The starting design was an antibody Fv directed at a gamma-butyrobetaine hydroxylase-like N-terminal domain-containing protein from Pseudomonadota. It sat with VH CDR-H2 against a target helix, CDR-H3 across the neighbouring loops, and VL on an adjacent strand surface. All structures and binding outcomes here were computed, and none came from an assay.

Target sequence: MSLTTPLPARLTVHRQTRVLEIVFEDGASFRIPFELMRVYSPSAEVRGHGPGQETLQTGKREVLIDALEPVGNYAVQPTFSDGHDTGIFTWEYLYFLGAEQDRLWSEYLSRLAKAGANRETPVPQQGAGGTGGCGHGARHDH

Starting design: VH: EVQLVQSGAEVKKPGESLRISCKGSGYTFEGYFISWVRQMPGKGLEWMGRIFAYISSTNYSPSFQGHVTLSADKSISTAYLQWSSLKASDTAIYYCARTSIEYGGAFDSWGQGTLVTVSS VL: DIQMTQSPSSLSASVGDRVTITCRASQSIKKFLNWYQQKPGKAPKLLIYAASKLISGVPSRFSGRLSGTDFTLTISSLQPEDFATYYCQQVYDVLPTFGQGTKVEIK

A model of the two together, with the target as the first chain:
Amino acid sequence: MSLTTPLPARLTVHRQTRVLEIVFEDGASFRIPFELMRVYSPSAEVRGHGPGQETLQTGKREVLIDALEPVGNYAVQPTFSDGHDTGIFTWEYLYFLGAEQDRLWSEYLSRLAKAGANRETPVPQQGAGGTGGCGHGARHDH
Amino acid sequence: EVQLVQSGAEVKKPGESLRISCKGSGYTFEGYFISWVRQMPGKGLEWMGRIFAYISSTNYSPSFQGHVTLSADKSISTAYLQWSSLKASDTAIYYCARTSIEYGGAFDSWGQGTLVTVSS
Amino acid sequence: DIQMTQSPSSLSASVGDRVTITCRASQSIKKFLNWYQQKPGKAPKLLIYAASKLISGVPSRFSGRLSGTDFTLTISSLQPEDFATYYCQQVYDVLPTFGQGTKVEIK
């Protein structure tokens, strides 16, 4: 059984508090941090990484959304202040981020801690002293 | 590493039902659309529809509306493509693919494909 | 829905040739156009997104351009591993659509 696509009634970019406010027609309302949006729009543009090998995003604490562009009538494409501008945020994804933001944030902080990384310093690879001396973020067993 | 693993090949007769699966791993499954793509023998790629598992939101191609059903079980990170009554013209390879967020909505990870053969 | 008309349907070329494949959208799709490569027996592989952005690891001989509703994929110097079928895809609309494909064959 499919649920109805959540439709936005209002979107507001709050640059000073760094949140996207979204109000849905069903009355659900969320304030989604720009940082959460940015780190859950991961990039694999680090050397040797591609689709399916996205890296942990670090150093995004102060990221802003400079613009939102509509994509058809189903999504928005933000331009982030760090230059990331290819993310497609559907209404469903924004609903998911809003509804699950506390859990997703806790999971992100856990990933930072395990990698020995932080929200202030952007690095191309996770900086944790990995077992076996490898510091490459894309290195996996197998 | 993001992976999509599909169920095995199927041989069916017209009128039979079928459900094939696509299991995702290495990412937050319910937070991405899964699309299904048909490729008939010797033909191109046809988008069939997509599902967002968190709320089971679906969109269907008009060509497949009413013929197939998309579903998902987010507790086991699995999407399903289902026919209630197969036709011989359903003989094809069926791919599942993850719709990216960061790559402009491109299909950035694909399953290996499931061959479905429908013959009398 | 938005139709993508891809041409040619097939072409024959030699190693070293410059190859150009065209997709035309039935209406404006801005930059929301992707290119995929598919080799026999394999799933498609994303090459280019947002009309012109190369996926990491894709050779620089591949490029994408747009002009209005016309999109091109160019391979500047064809290599043996480039013989495959290429598809464009629009994602501007909630209902994405693929072009019909272009098979690039050895001459």

Numbering runs sequentially along each chain, without an antibody scheme. Binder residues are marked VH or VL, and unmarked residues belong to the target. Each round edited the parent, the best design up to that point.

Round 1 combined VH Tyr54Leu + VH Ser56Ala + VL Phe32Leu. In CDR-H2, VH Tyr54 had lain against helix residues Tyr95, Phe96, Ala99 and Glu100, hydrogen bonding to the last, while VH Ser56 grazed Leu3. VL Phe32, in CDR-L1, had covered Val71, Gln77 and Ile88. Swapped into the parent, these edits severely impaired predicted binding. The complex could not be placed reliably, so the new contacts were unknown. Removing two well-packed rings was a plausible cause.

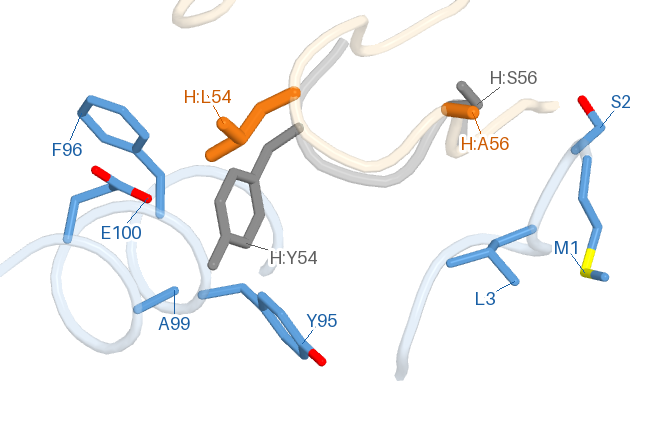
VH Tyr54Leu + VH Ser56Ala near Leu3, Tyr95, Phe96 and Glu100, with old side chains gray, new ones orange and target residues blue. Dashes in these pictures mark polar contacts in a single prediction; the discussion ignores those that don't recur across predictions.

Round 2 made VH Thr28Ser in CDR-H1, where the threonine had only brushed Phe96. The prediction flagged a large affinity loss. Serine made no lasting contact, and the backbone hydrogen bond from VH Val2 to Gly52 disappeared, as did some CDR-H3 packing. The contacts did not explain so large a cost for one methyl group.

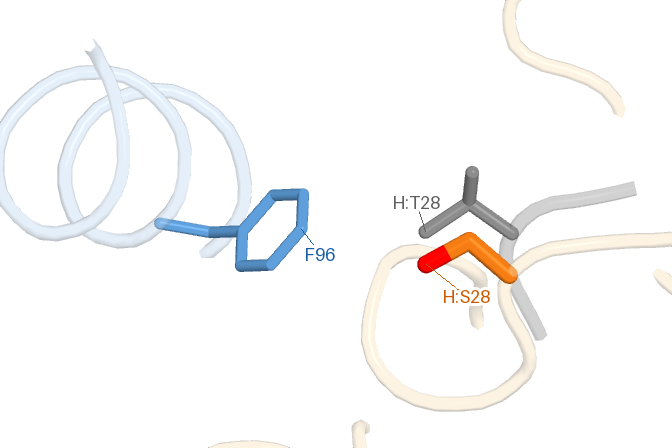
VH Thr28Ser beside Phe96.

Round 3 tried VH Gly31Ile, also in CDR-H1. The glycine had scarcely reached Tyr93 and Phe96. If tested, this variant was expected to come out ahead of the parent. Isoleucine packed against Phe96, probably supplying nonpolar surface that glycine lacked. The pose also shifted, adding CDR-H3 contacts with Pro42, Ser43 and Ala44 while breaking the VH Glu30 salt bridge to Arg103. This became the parent.

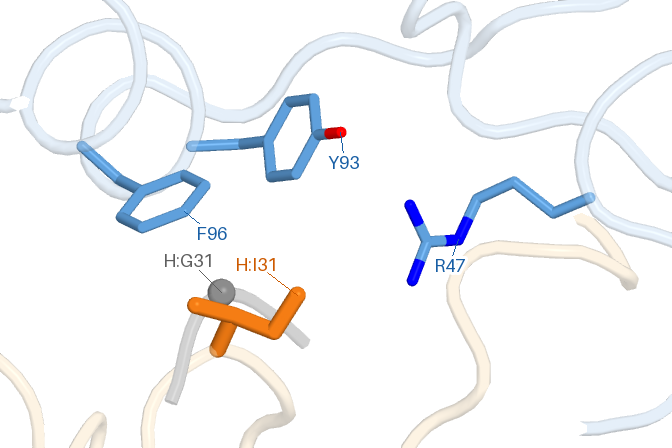
VH Gly31Ile with Arg47, Tyr93 and Phe96.

Round 4 brought VH Ile55Ser + VH Ser57Asn + VH Tyr103Phe. VH Ile55 had rested on Pro6 and Tyr95, VH Ser57 had hydrogen bonded to Glu92 and the Thr4 backbone, and VH Tyr103 in CDR-H3 had bonded to His49. The variant showed reduced predicted binding. Serine merely grazed Leu3, asparagine lay against Thr4 and Thr5, and phenylalanine touched His49 without bonding. Lost nonpolar packing, lost hydrogen bonds or both could have been responsible.

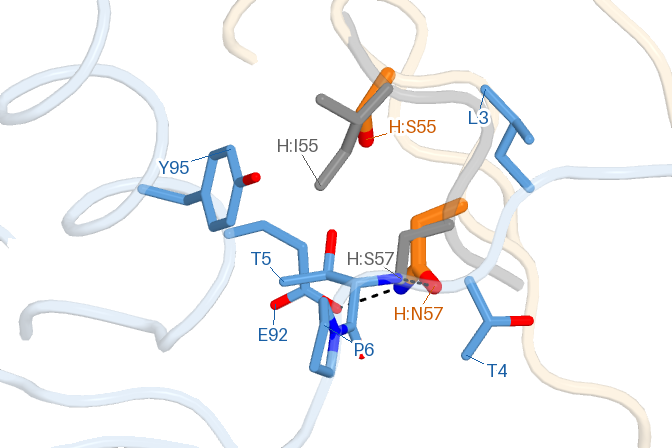
VH Ile55Ser + VH Ser57Asn near Thr4, Thr5, Pro6, Glu92 and Tyr95.

Round 5 introduced VH Ile101Gln in CDR-H3, where isoleucine had contacted Pro42 and Tyr93. In the parent background, the edit boosted predicted binding. Glutamine retained the Pro42 contact, and VH Tyr32 gained a hydrogen bond to Arg47. A flexible amide may have suited this partly polar site better than a branched hydrocarbon. The edit was carried forward.

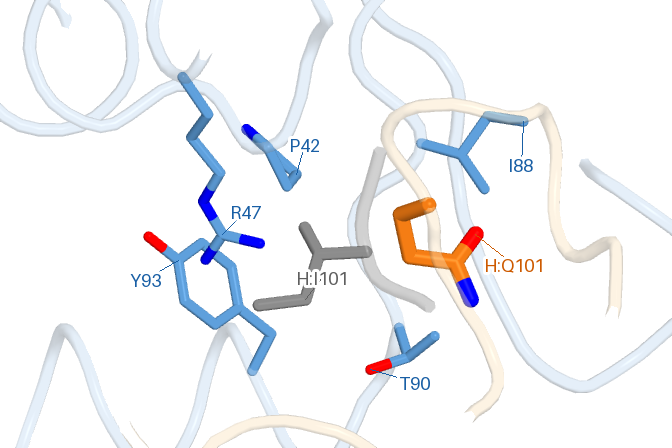
VH Ile101Gln among Pro42, Arg47, Ile88, Thr90 and Tyr93.

Round 6 joined VH Tyr54Ile + VH Tyr103Met + VL Ser56Thr. The tyrosines had engaged the helix and His49 respectively, each with a hydrogen bond, whereas VL Ser56 in CDR-L2 had no consistent partner. The set was flagged for a predicted affinity loss. Isoleucine retained only Phe96, and neither methionine nor threonine held a contact. VH Ser57 also let go of Glu92. Poorer coverage of the helix was one likely contributor.

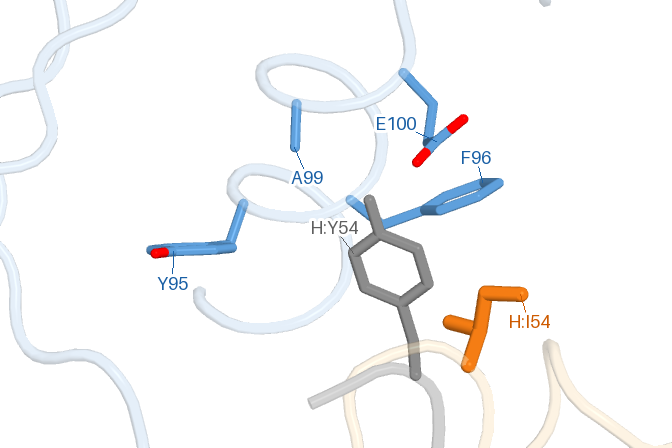
VH Tyr54Ile facing Tyr95, Phe96, Ala99 and Glu100.

Round 7 made VL Asp93Ser in CDR-L3, where aspartate had skimmed Asn73 and Tyr74. It was expected to come out level with the parent. Serine barely reached Tyr74, suggesting that the charge at this peripheral position mattered little. The parent stayed.

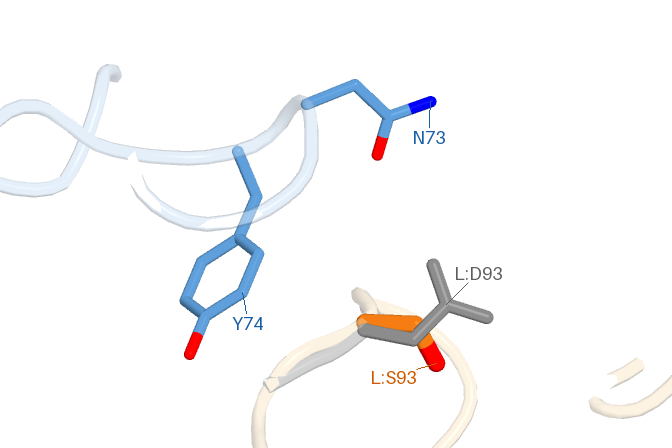
VL Asp93Ser near Asn73 and Tyr74.

Round 8 tried VH Tyr103Leu, replacing the ring that packed against and hydrogen bonded to His49. The variant showed essentially unchanged predicted binding and was not kept. Leucine hardly touched His49, while VH Gln101 gained contact with Thr90. The His49 bond thus looked dispensable, which pointed suspicion toward the CDR-H2 edits in rounds 4 and 6.

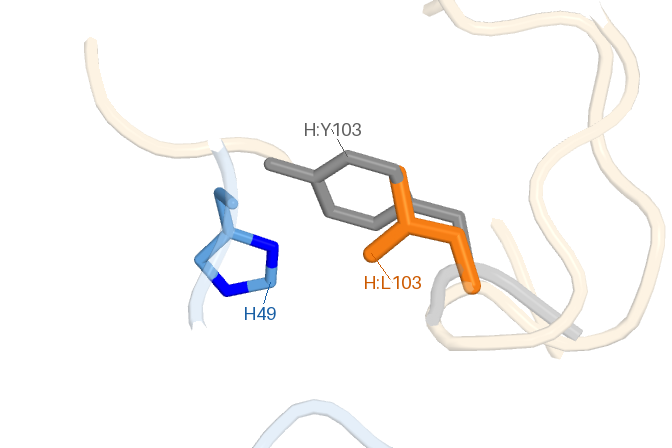
VH Tyr103Leu beside His49.

Round 9 combined VH Gly104Tyr + VH Gly105Leu + VL Asp93Ser. Of these CDR-H3 glycines, the first had brushed Ile88 and the second had no stable contact; VL Asp93 still skimmed Asn73 and Tyr74. Together the edits boosted predicted binding. Tyrosine settled on Ile88, leucine spanned Tyr74 and Ile88, and VH Gln101 hydrogen bonded to the Ile88 backbone. Since the VL edit had been neutral alone, covering this hydrophobic patch probably drove the gain, though the two VH edits could not be separated. All three entered the parent.

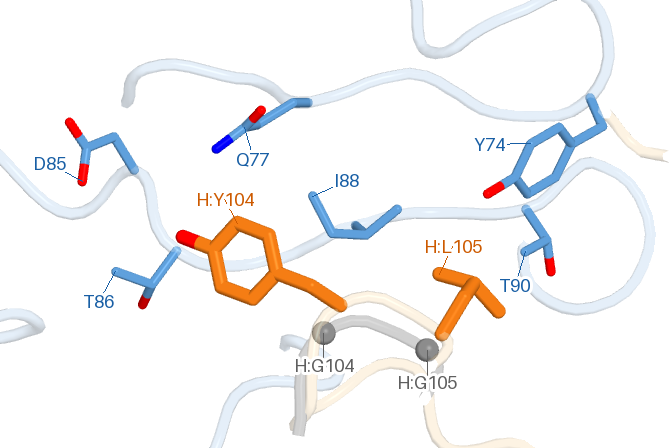
VH Gly104Tyr + VH Gly105Leu with Tyr74, Gln77, Ile88 and Thr90.

Round 10 made VL Ser93Gly, removing a side chain that only just met Tyr74. The prediction flagged little or no effect on affinity. Glycine remained as marginal as serine, consistent with a tolerant position, although VH Ser57 lost its bond to Glu92. The parent was retained.

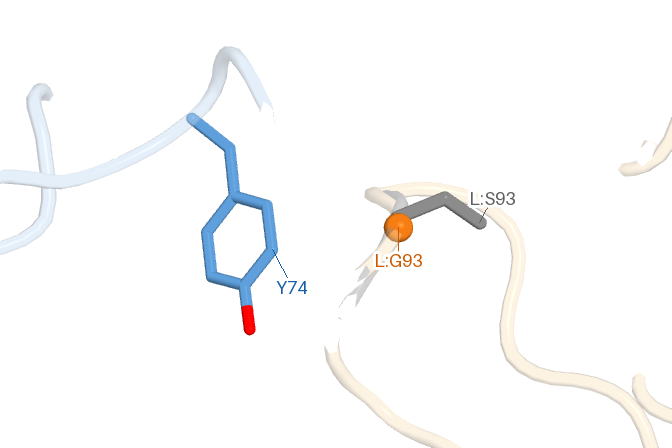
VL Ser93Gly next to Tyr74.

Round 11 tried VH Glu102Gly in CDR-H3. Glutamate had formed a salt bridge with Arg47, packed against Ser43 and Ala44, and bonded backbone to backbone with Pro42. The variant was expected to finish level with the parent. Glycine kept the backbone bond and added one to Ala44, while VH Gln101 left Ile88, Thr90 and Tyr93 and bonded to Arg47. This rearrangement may have offset the missing salt bridge. The edit was not adopted.

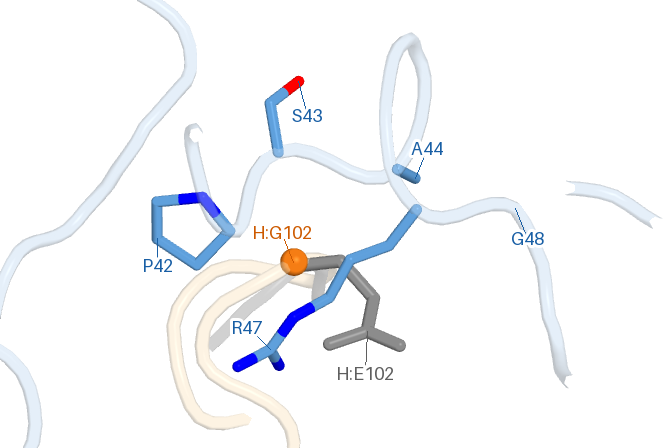
VH Glu102Gly alongside Pro42, Ser43, Ala44 and Arg47.

Round 12 introduced VH Phe33His in CDR-H1, where the ring had lain over Thr90 and Glu92. The variant showed about the same predicted binding. Histidine preserved that packing and added a hydrogen bond to Glu92, perhaps only repaying the cost of stripping water from polar groups. Phenylalanine stayed.

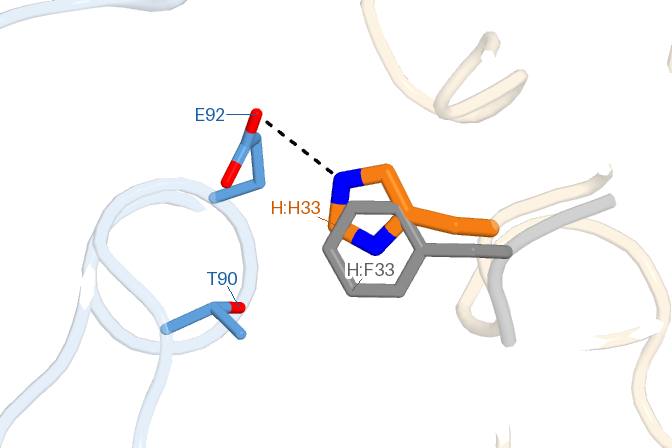
VH Phe33His over Thr90 and Glu92.

Round 13 edited CDR-H2 with VH Arg50Leu + VH Tyr54Leu + VH Ser57Leu. Arginine had lightly touched Tyr74 and Glu92, tyrosine had spanned Phe96, Ala99 and Glu100, and serine had bonded to Glu92. Swapped in, the leucines sharply impaired predicted binding. VH Leu50 held no contact, VH Leu54 reached only Phe96, and VH Leu57 pressed against Thr5 and Glu92. Depriving both target glutamates of polar partners was probably costly.

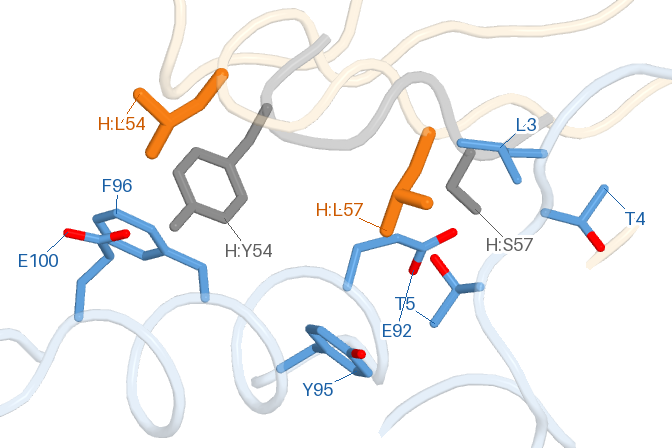
VH Tyr54Leu + VH Ser57Leu near Thr5, Glu92, Phe96 and Glu100.

Round 14 made VL Tyr92Phe in CDR-L3. Tyrosine had packed against Val71 and Gly72, with a backbone hydrogen bond to the latter. The edit was flagged as neutral for predicted affinity. Phenylalanine reproduced these contacts, so the hydroxyl appeared unnecessary. The parent stood.

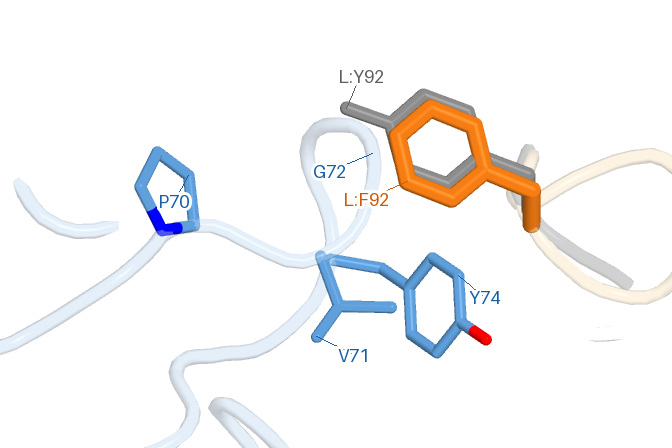
VL Tyr92Phe by Pro70, Val71, Gly72 and Tyr74.

Round 15 tried VH Tyr104Phe at the CDR-H3 ring resting on Ile88. If tested, it was expected to match the parent. Phenylalanine also rested on Ile88, suggesting that this contact depended on the ring and had little need of the hydroxyl. Tyrosine was kept.

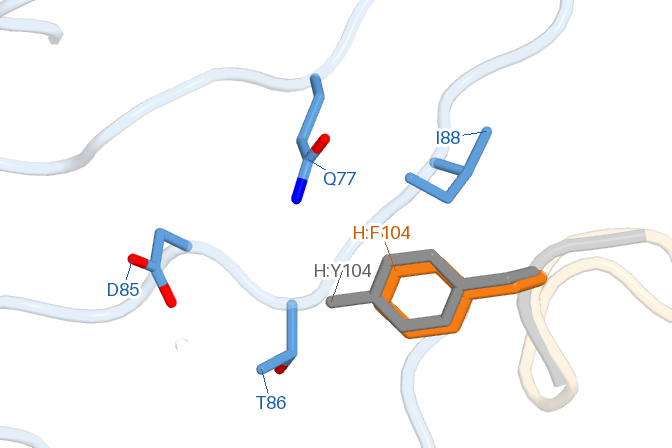
VH Tyr104Phe with Gln77, Asp85, Thr86 and Ile88.

Round 16 combined VH Ile31Thr + VH Arg50Asn + VH Phe52Ile. VH Ile31 had contacted Phe96, VH Arg50 had grazed Tyr74 and Glu92, and VH Phe52 in CDR-H2 had leaned on Glu92. The variant showed weaker predicted binding. Threonine and isoleucine kept their partners and asparagine had none, while VH Phe33 slipped off Thr90 and VH Tyr54 off Ala99. The smaller side chains may have loosened the fit along the helix, but no single edit could be blamed.

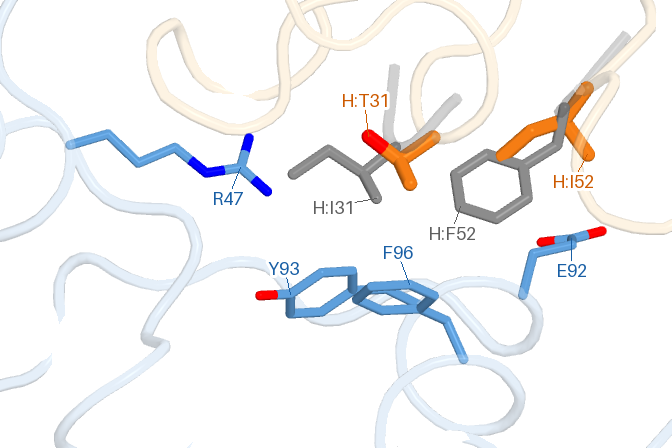
VH Ile31Thr + VH Phe52Ile near Glu92, Tyr93 and Phe96.

Round 17 brought VH Tyr54Lys + VH Leu105Ile + VL Phe32Lys. VH Tyr54 had gripped the helix around Glu100, VH Leu105 had spanned Tyr74 and Ile88, and VL Phe32 had covered Val71 and Ile88. These edits greatly impaired predicted binding. VH Lys54 formed a salt bridge with Glu100 but sat near the like-charged Arg103, and VL Lys32 bonded to Gln77. Neither VH Ile105 nor VL Lys32 packed on Ile88, and VH Gln101 lost its bond there. The new polar contacts apparently could not replace the lost packing.

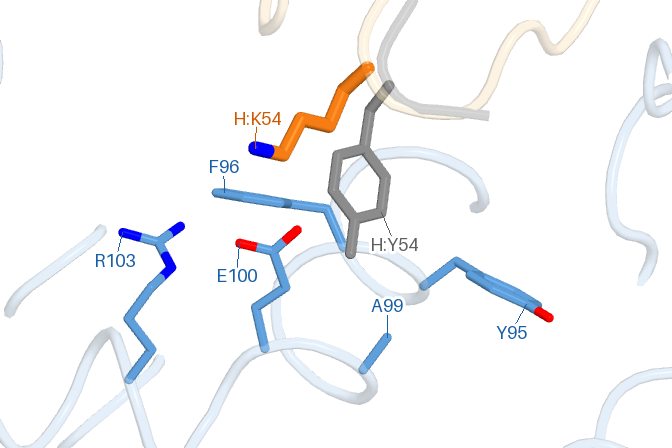
VH Tyr54Lys facing Phe96, Ala99, Glu100 and Arg103.

The best design was the round 9 variant, carrying VH Gly31Ile + VH Ile101Gln + VH Gly104Tyr + VH Gly105Leu + VL Asp93Ser. It was predicted to bind far better than the start, with a confidently modelled interface.

Final design: VH: EVQLVQSGAEVKKPGESLRISCKGSGYTFEIYFISWVRQMPGKGLEWMGRIFAYISSTNYSPSFQGHVTLSADKSISTAYLQWSSLKASDTAIYYCARTSQEYYLAFDSWGQGTLVTVSS VL: DIQMTQSPSSLSASVGDRVTITCRASQSIKKFLNWYQQKPGKAPKLLIYAASKLISGVPSRFSGRLSGTDFTLTISSLQPEDFATYYCQQVYSVLPTFGQGTKVEIK

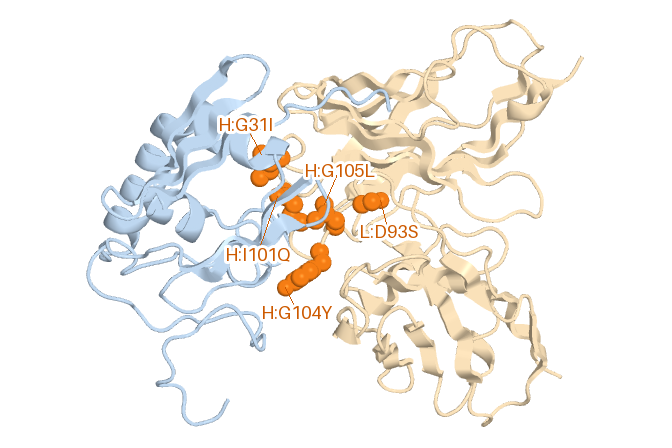
The final complex, with the target pale blue, the binder pale orange and side chains that differ from the start as orange spheres.

For this target, the predictions favored covering two hydrophobic areas. On the helix, Phe96 was best served by a nonpolar side chain such as VH Ile31 together with VH Tyr54, whose ring also reached Ala99 and whose hydroxyl met Glu100. VH Ile55 covered Pro6 and Tyr95. On the patch formed by Val71, Tyr74 and Ile88, the preferred arrangement was an aromatic at VH 104, leucine at VH 105, and rings at VL 32 and VL 92. Between these areas, the predictions favored polar glutamine at VH 101, with rings at VH 33 and VH 52 and a small hydrogen bond donor at VH 57 around Glu92.

VH 102, VH 103 and VL 93 tolerated the single edits tried, and an extra hydrogen bond or salt bridge did not reliably improve predicted binding. The edits to avoid were VH Thr28Ser, whose cost remained unexplained, and, with less certainty because they only came in combinations, replacing VH Tyr54 or VL Phe32 with nonaromatic residues or stripping CDR-H2 of its packing and polar groups.